Mutating an antibody Fv against an EthD domain-containing protein

The starting design is an antibody Fv set against a helix and neighboring loops of its target, an EthD domain-containing protein from Dothideomycetes. All structures and outcomes here are computed predictions that no experiment has checked.

Target sequence: MPVIYTVLYPKGSVFDADYYANKHMPMALDLLPESLLGYKVYSFPDDAPFAIQCDTEFVSDEAFAGWKDGEVGKKLLEDLKKFSTEAPVIMRRTQLASST

Starting design: VH: EVKLHQSGAELVNPGASVKISCKAPGYNFDFAYMEWVKQRPGHGLEWIGEILPFNGDTNYNEKFKDKATFTADTSSNTAYMQLSSLTSDDSAVYYCAKNWLIYWGQGTTVTVSS VL: DIELTQSPSSMYASLGERVTITCKASQDIGKELNWFQQKPGKSPKTLIYHASTLIDGVPSRFSGSGSGQDYSLIISSLEFEDMGIYYCLQFGDTPYTFGGGTKLELK

Predicted starting complex, target first:
Amino acid sequence: MPVIYTVLYPKGSVFDADYYANKHMPMALDLLPESLLGYKVYSFPDDAPFAIQCDTEFVSDEAFAGWKDGEVGKKLLEDLKKFSTEAPVIMRRTQLASST
Amino acid sequence: EVKLHQSGAELVNPGASVKISCKAPGYNFDFAYMEWVKQRPGHGLEWIGEILPFNGDTNYNEKFKDKATFTADTSSNTAYMQLSSLTSDDSAVYYCAKNWLIYWGQGTTVTVSS
Amino acid sequence: DIELTQSPSSMYASLGERVTITCKASQDIGKELNWFQQKPGKSPKTLIYHASTLIDGVPSRFSGSGSGQDYSLIISSLEFEDMGIYYCLQFGDTPYTFGGGTKLELK
């Protein structure tokens, strides 16, 4: 059963949204073809407490946990230094309700 | 803004161990490295190593791998560095720093008595 | 280990003067270089991230430039509060390393 992990980057000194959307997240999808099913990247107004939200869909909670222990996970984490001064908050999201 | 708070100064005997804490309040502790740095006169600044709190993964500077041990507790947003088998060469100011050395703690002075 | 050679090691400058501090890396570090300031008895304060990005809250008189092996920190018009020691550091490859520092003193 697929699961959603919401990634939030706090508003900080620097976030390179173009790099994140056009380089970082496409690389994540290419490097995790069996784990990461897709993602959606959102920006916020300048006065918001967060700069970027990325909703990532993983095949399972185990698939999410598993990427961190391999060379692919290390590469993705090291790439953070290219686009953000801020570390993300990552939260597993459970849908409680939907009108659709 | 991330503000790192380190434990207080330590005066210790040769051969003892010391454990320095670094607390990072806020919600961004887990998914960026905590770095540790040594500063003393005549030796400049030296990177000791780093830990990723999310999974406990560590990278040590080879010079310090038998001296320093890193741990992190994500439930308390606190990282720790233990220094073992202390000698006078270990007397220094030790900093934690986060997000590839962007945000710095206030420093912890360790003094090894002679 | 990547060696960072910082120049000058110390300097005197007058208020309002343009100050340039350089940092040369022993290999290409891909702009993975920060600049920080340290005042006596104080912790480091990051000024510039990733060679050229000004950290929020740092005065706009500070700027950084460079690529490959050659990097510069520029203070466009020196102010009294800019006294202290300036360091470069690289985080491109472990172990991360620091320049020797530049002590900036008022003339």

HC and LC mark the binder's heavy and light chains, numbered sequentially rather than by an antibody scheme. CDR-H1 lies over target P10 and A87 to I90, while CDR-H2 reaches target K68 and L77. CDR-H3 spans the helix at target E78 to K81 and the loop at T85 and E86. The light chain meets target K81 from the side and extends CDR-L2 toward target S13 and V14.

Candidate 1. The mutation is LC T53->W, in CDR-L2, where the threonine rests against target V14. I'd call it a big winner for predicted binding. The tryptophan keeps V14 and also reaches target K82 and F83, although HC Y27 slips off target P10 and HC A32 off target A87. The broad indole probably covers nonpolar surface that threonine is too short to reach. This becomes the running best.

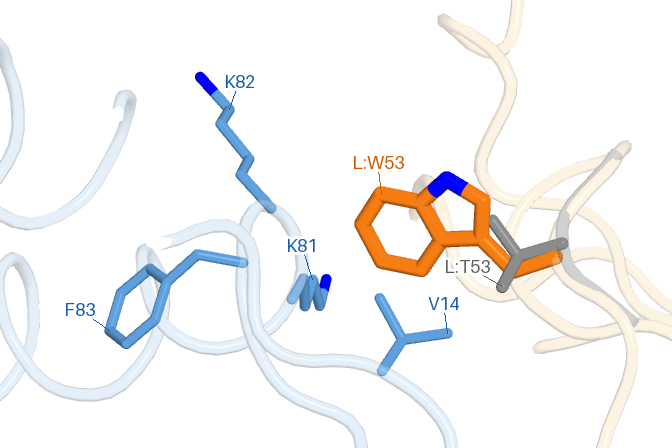
LC T53->W beside target V14, K81, K82 and F83, with the old side chain in gray, the new one in orange and target residues in blue. Only one of the repeated predictions is pictured each time, with dashes for its possible hydrogen bonds; some don't hold up in repeat predictions, and the text doesn't count them.

Candidate 2. HC N28->T changes a CDR-H1 asparagine that, in the running best, hydrogen-bonds to the backbone of target A87. For predicted binding, the mutation is inconsequential. Threonine lies against target P10 and A87 instead, and HC Y33 and HC L52 lose touch with target L77. The added packing may roughly offset what is lost. The running best stays.

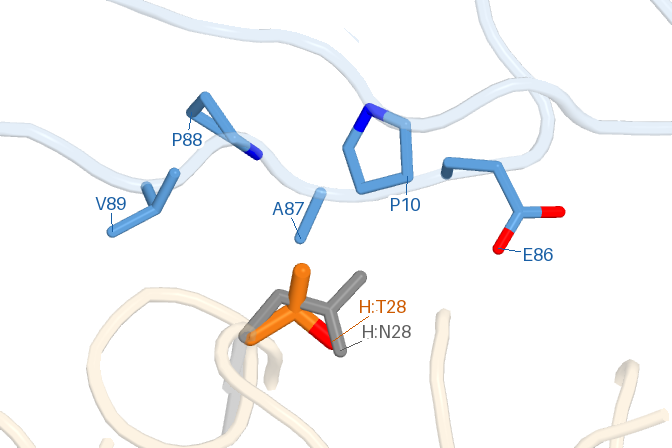
HC N28->T with target P10 and E86 through V89.

Candidate 3. HC Y33->K / HC Y103->R replaces two tyrosines. The first, in CDR-H1, touches target L77 and hydrogen-bonds to E78; the second, in CDR-H3, both packs against and hydrogen-bonds to target E86. This variant is predicted to bind less strongly than the running best. Each new side chain forms a salt bridge with its glutamate, but the ring packing disappears and LC D56 comes away from target S13. Charge pairs that compete with water may be poor payment for aromatic contact. Neither mutation is kept.

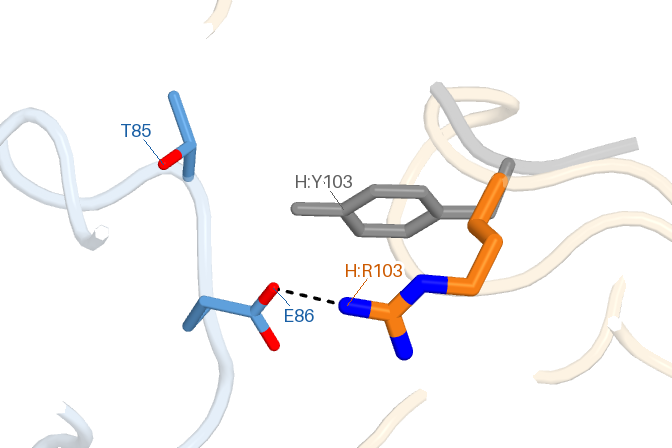
HC Y103->R with target T85 and E86.

Candidate 4. HC N28->I / HC Y103->I removes the asparagine bonded to the target A87 backbone and the tyrosine that holds target E86. If the binder takes on this pair, its modelled engagement with the target is impaired. HC I28 nestles against target P10, A87 and V89, whereas HC I103 finds no stable partner. Losing the hold on E86 is a plausible cost, though the pair is not separated, and it is dropped.

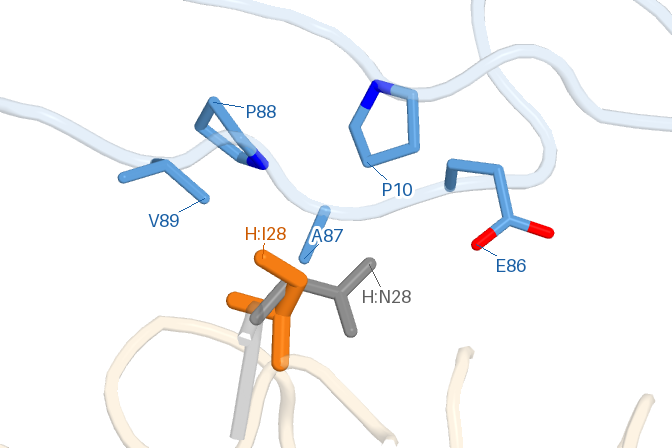
HC N28->I with target P10 and E86 through V89.

Candidate 5. The mutations are HC Y33->N / HC N99->R / HC Y103->H. The tyrosines serve target L77, E78 and E86, and HC N99, in CDR-H3, hydrogen-bonds to the backbone of target T85. With these made, binding is expected to be severely compromised. The arginine preserves the backbone bond and adds contact with target E86 and A87, but HC N33 has no lasting contact and HC H103 only grazes T85 and E86. The smaller replacements probably cannot span the gaps the tyrosines fill. The running best is unchanged.

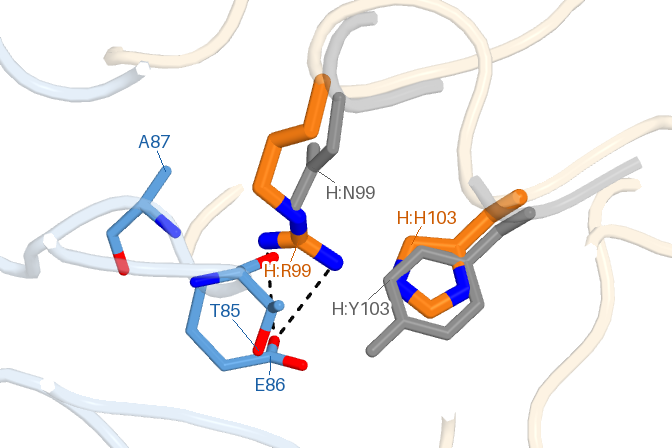
HC N99->R / HC Y103->H with target T85, E86 and A87.

Candidate 6. LC H50->E / LC D56->H alters both ends of CDR-L2. The histidine brushes target K81 and K82, and the aspartate lies against target S13, bonding to it through the backbone. In this model, the pair appears to leave the binder much worse at binding. LC H56 retains both S13 interactions, and LC E50 skims K81 without forming a salt bridge. The contacts do not explain so large a drop. Both mutations are set aside.

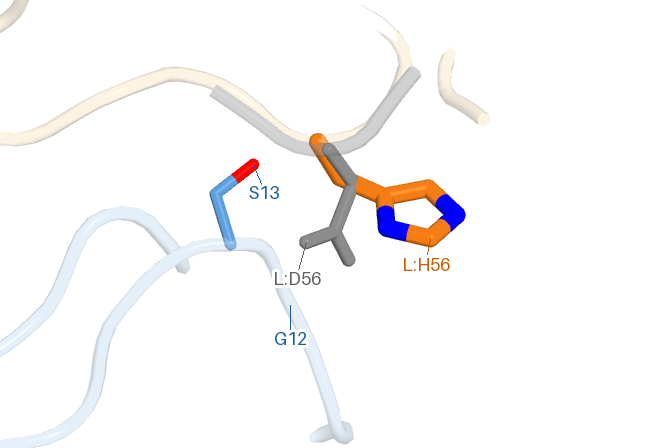
LC D56->H with target G12 and S13.

Candidate 7. HC N28->T / LC W53->N changes the asparagine at the target A87 backbone and the tryptophan covering target V14, K82 and F83. I'd call the combination a loser for predicted binding. HC T28 again meets target P10 and A87, while LC N53 reaches only V14. Since HC N28->T is neutral alone, the lost indole is the likely cause. The tryptophan stays.

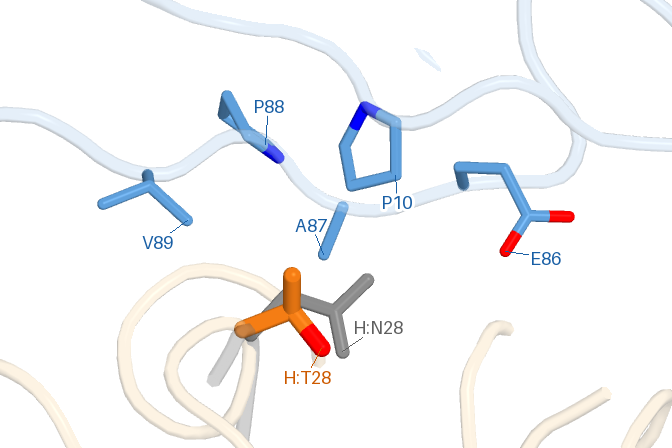
HC N28->T with target P10 and E86 through V89.

Candidate 8. HC Y27->K / LC W53->L swaps a CDR-H1 tyrosine that just brushes target V89, along with the same tryptophan over V14, K82 and F83. For computed binding, this is harmful. The lysine likewise only brushes V89, and the leucine touches V14 alone; HC L52 also leaves target L77, and LC D56 leaves target S13. Threonine, asparagine and leucine all fall short of F83, suggesting that LC 53 needs reach as well as hydrophobicity, though the lysine may share the blame. Nothing is carried forward.

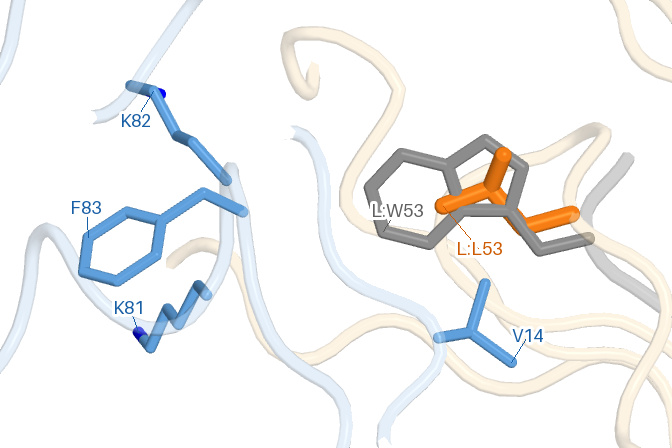
LC W53->L with target V14, K81, K82 and F83.

Candidate 9. HC W100->V shrinks a CDR-H3 residue that lies along the helix at target E78, L80 and K81. The variant is predicted to bind about as strongly as the running best. Valine touches only K81, and LC E32 loses its salt bridge and LC F91 its backbone bond to that lysine. However, HC F31 gains packing on target L77, HC Y33 on E78 and HC Y27 on P10. CDR-H1 seems to compensate as the interface resettles. The running best stands.

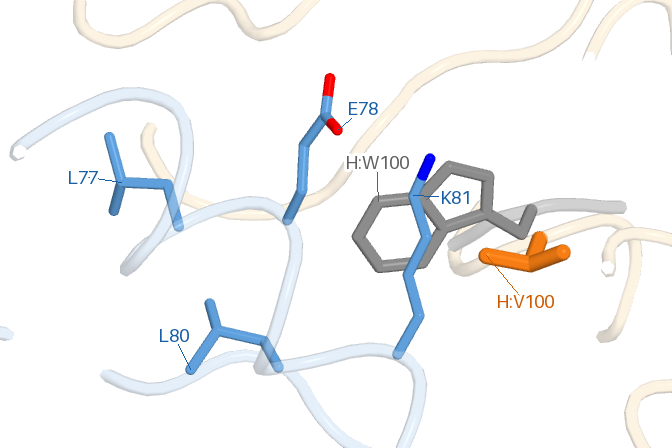
HC W100->V with target L77, E78, L80 and K81.

Candidate 10. HC N28->T / HC I102->L pairs the change at the target A87 backbone with one in CDR-H3, where the isoleucine rests on target T85. If the binder takes on both, its engagement is predicted to be enhanced. HC T28 sits against target P10, and the leucine stays on T85. LC W53 now extends to target S84 and T85, and LC H50 takes over from LC Y49 in bonding to the target K81 backbone. Because the threonine is neutral alone, the leucine or the combination probably matters, perhaps by letting the light chain seat differently. Both enter the new running best.

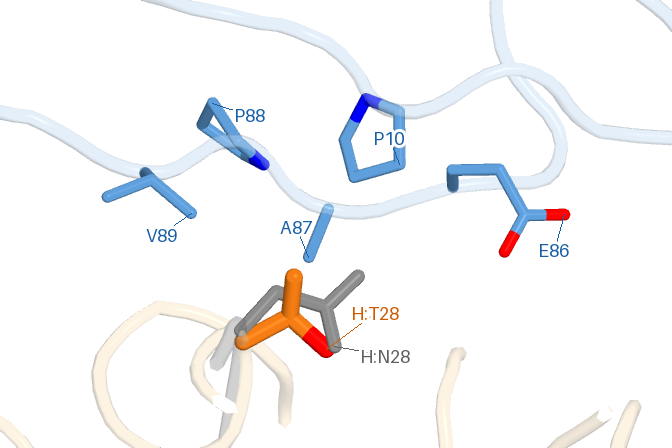
HC N28->T with target P10 and E86 through V89.

Candidate 11. Next is LC D56->S / LC F91->V / LC G92->N. The aspartate holds target S13; in CDR-L3, the phenylalanine packs against target K81 and bonds to it through the backbone, and the glycine is barely in range of K81. Making these changes would probably compromise modelled binding badly. The serine lets go of S13, the valine keeps the backbone bond but loses the packing, and the asparagine adds nothing evident. Weakening two separate footholds could account for the drop, and the set is discarded.

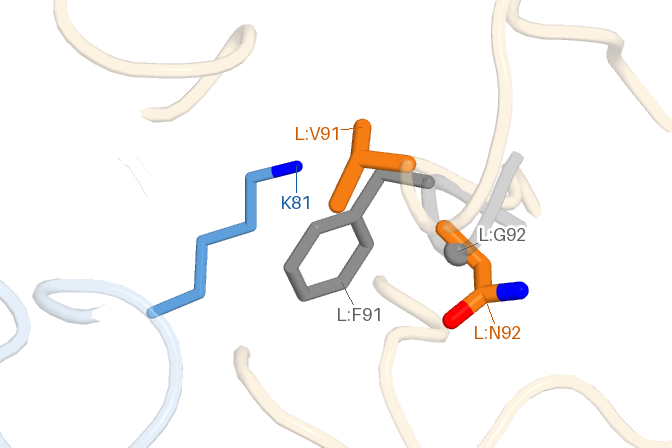
LC F91->V / LC G92->N with target K81.

Candidate 12. In HC F31->M / HC L102->Y / LC H50->D, the CDR-H1 phenylalanine covers target P88 and I90, the leucine touches target T85, and the histidine bonds to the target K81 backbone. In this model, the trio appears to leave the binder far worse at binding. Methionine abandons P88 and I90 for target L77, and aspartate only grazes K81 and K82. The tyrosine keeps T85 and adds target S13, but HC N55 loses its bond to the target K68 backbone. Uncovering the hydrophobic patch and losing backbone bonds may both contribute. The running best is retained.

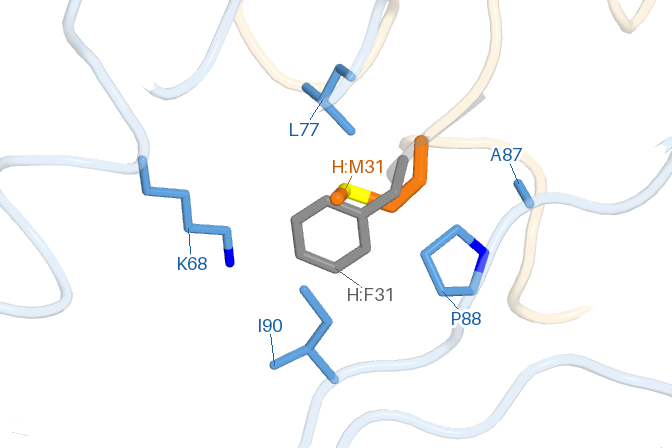
HC F31->M with target K68, L77, A87, P88 and I90.

Candidate 13. LC F91->L / LC Y96->K changes two CDR-L3 aromatics, the first packed on and backbone-bonded to target K81, the second only lightly touching it. I'd call this a loser for predicted binding. Leucine preserves both interactions, and the new lysine makes no consistent contact. The contacts say little about why, although a positive charge near K81 could be unfavorable. The pair is not kept.

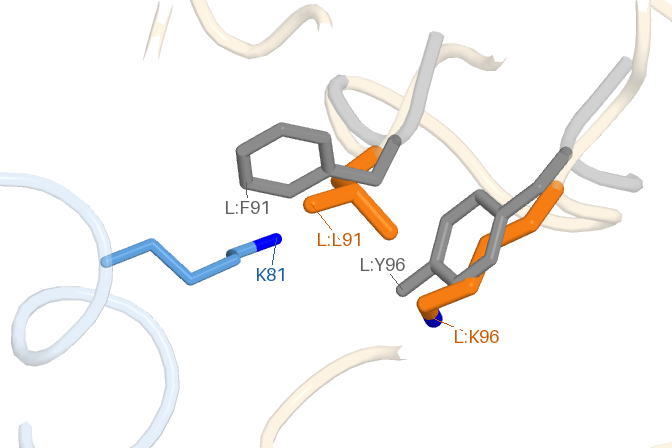
LC F91->L / LC Y96->K with target K81.

Candidate 14. The mutations are HC Y27->L / HC A32->D / HC W100->V. The tyrosine now packs against target F50 and V89, the CDR-H1 alanine brushes target A87, and the tryptophan lies on target E78, L80 and K81. For predicted binding, the set is beneficial. The new residues touch little: leucine skims V89, aspartate skims A87 and valine rests on K81. Yet HC T28 gains target P88, HC F31 gains target L77, and HC Y33 bonds to the target E78 backbone, while some light-chain contacts with K81 and K82 fade. Removing bulk may let CDR-H1 settle closer. The valine alone is neutral in candidate 9, and no single mutation can be credited. All three join the running best.

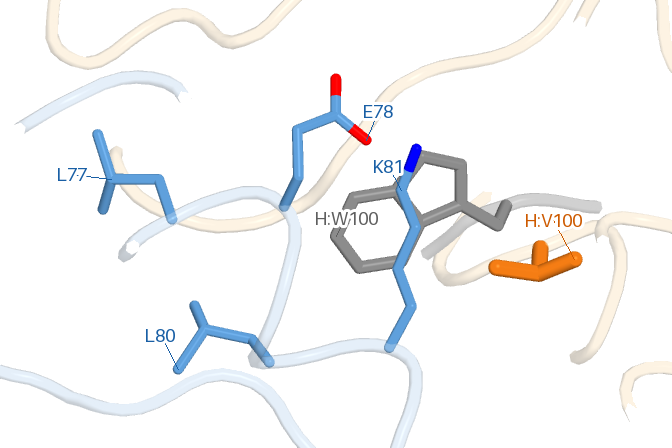
HC W100->V with target L77, E78, L80 and K81.

Candidate 15. HC F54->I replaces a CDR-H2 ring lying against target K68 and L77. This variant is expected to bind about as strongly as the running best. Isoleucine keeps K68 and gives up L77, perhaps cheaply because HC F31, HC Y33 and HC L52 also cover that leucine. The phenylalanine stays.

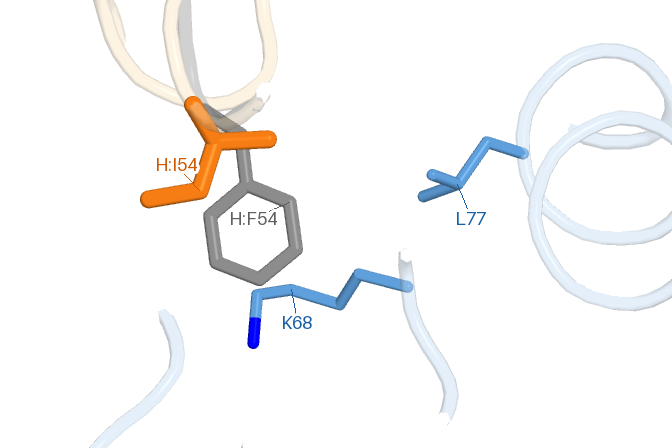
HC F54->I with target K68 and L77.

The overall best is candidate 14, predicted to bind far better than the start, with a confidently modelled interface. It carries HC Y27->L / HC N28->T / HC A32->D / HC W100->V / HC I102->L / LC T53->W.

Final design: VH: EVKLHQSGAELVNPGASVKISCKAPGLTFDFDYMEWVKQRPGHGLEWIGEILPFNGDTNYNEKFKDKATFTADTSSNTAYMQLSSLTSDDSAVYYCAKNVLLYWGQGTTVTVSS VL: DIELTQSPSSMYASLGERVTITCKASQDIGKELNWFQQKPGKSPKTLIYHASWLIDGVPSRFSGSGSGQDYSLIISSLEFEDMGIYYCLQFGDTPYTFGGGTKLELK

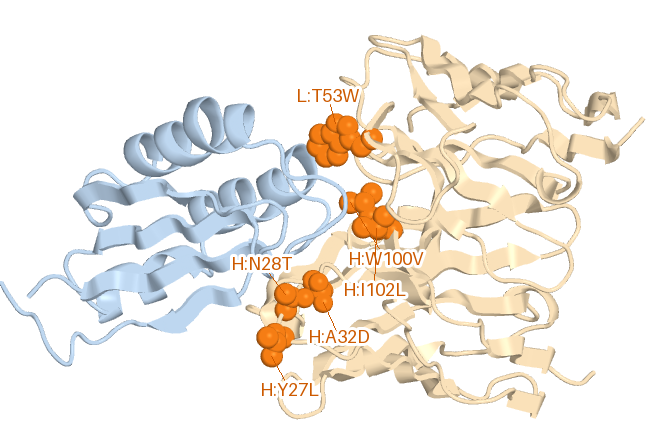
The whole final complex, with the target in pale blue, the binder in pale orange and side chains that differ from the start as orange spheres.

The predictions favor, most clearly, a large aromatic at LC 53, which in the final design covers target V14, D16 and F83. They also favor keeping HC F31 over target L77, P88 and I90, HC Y33 along the helix, and HC Y103 on target E86, though these are only changed alongside other positions. Target K81 is a hub, met by HC V100 and LC F91, hydrogen-bonded by LC Y49 and LC Y96, and salt-bridged by HC E50. Polar residues secure the edges: HC N55 and HC N99 bond to the target backbone at K68 and T85, HC D57 pairs with target K74, and LC D56 holds target S13.

Moderate side chains suffice elsewhere, with threonine at HC 28, leucine at HC 27 and HC 102, valine at HC 100, and either phenylalanine or isoleucine at HC 54. The predictions argue against shrinking LC 53 or trading the contacting tyrosines for salt bridges. With less certainty, since the mutations come in groups, they also disfavor an acid at LC 50, smaller residues at LC 91 and a lysine at LC 96.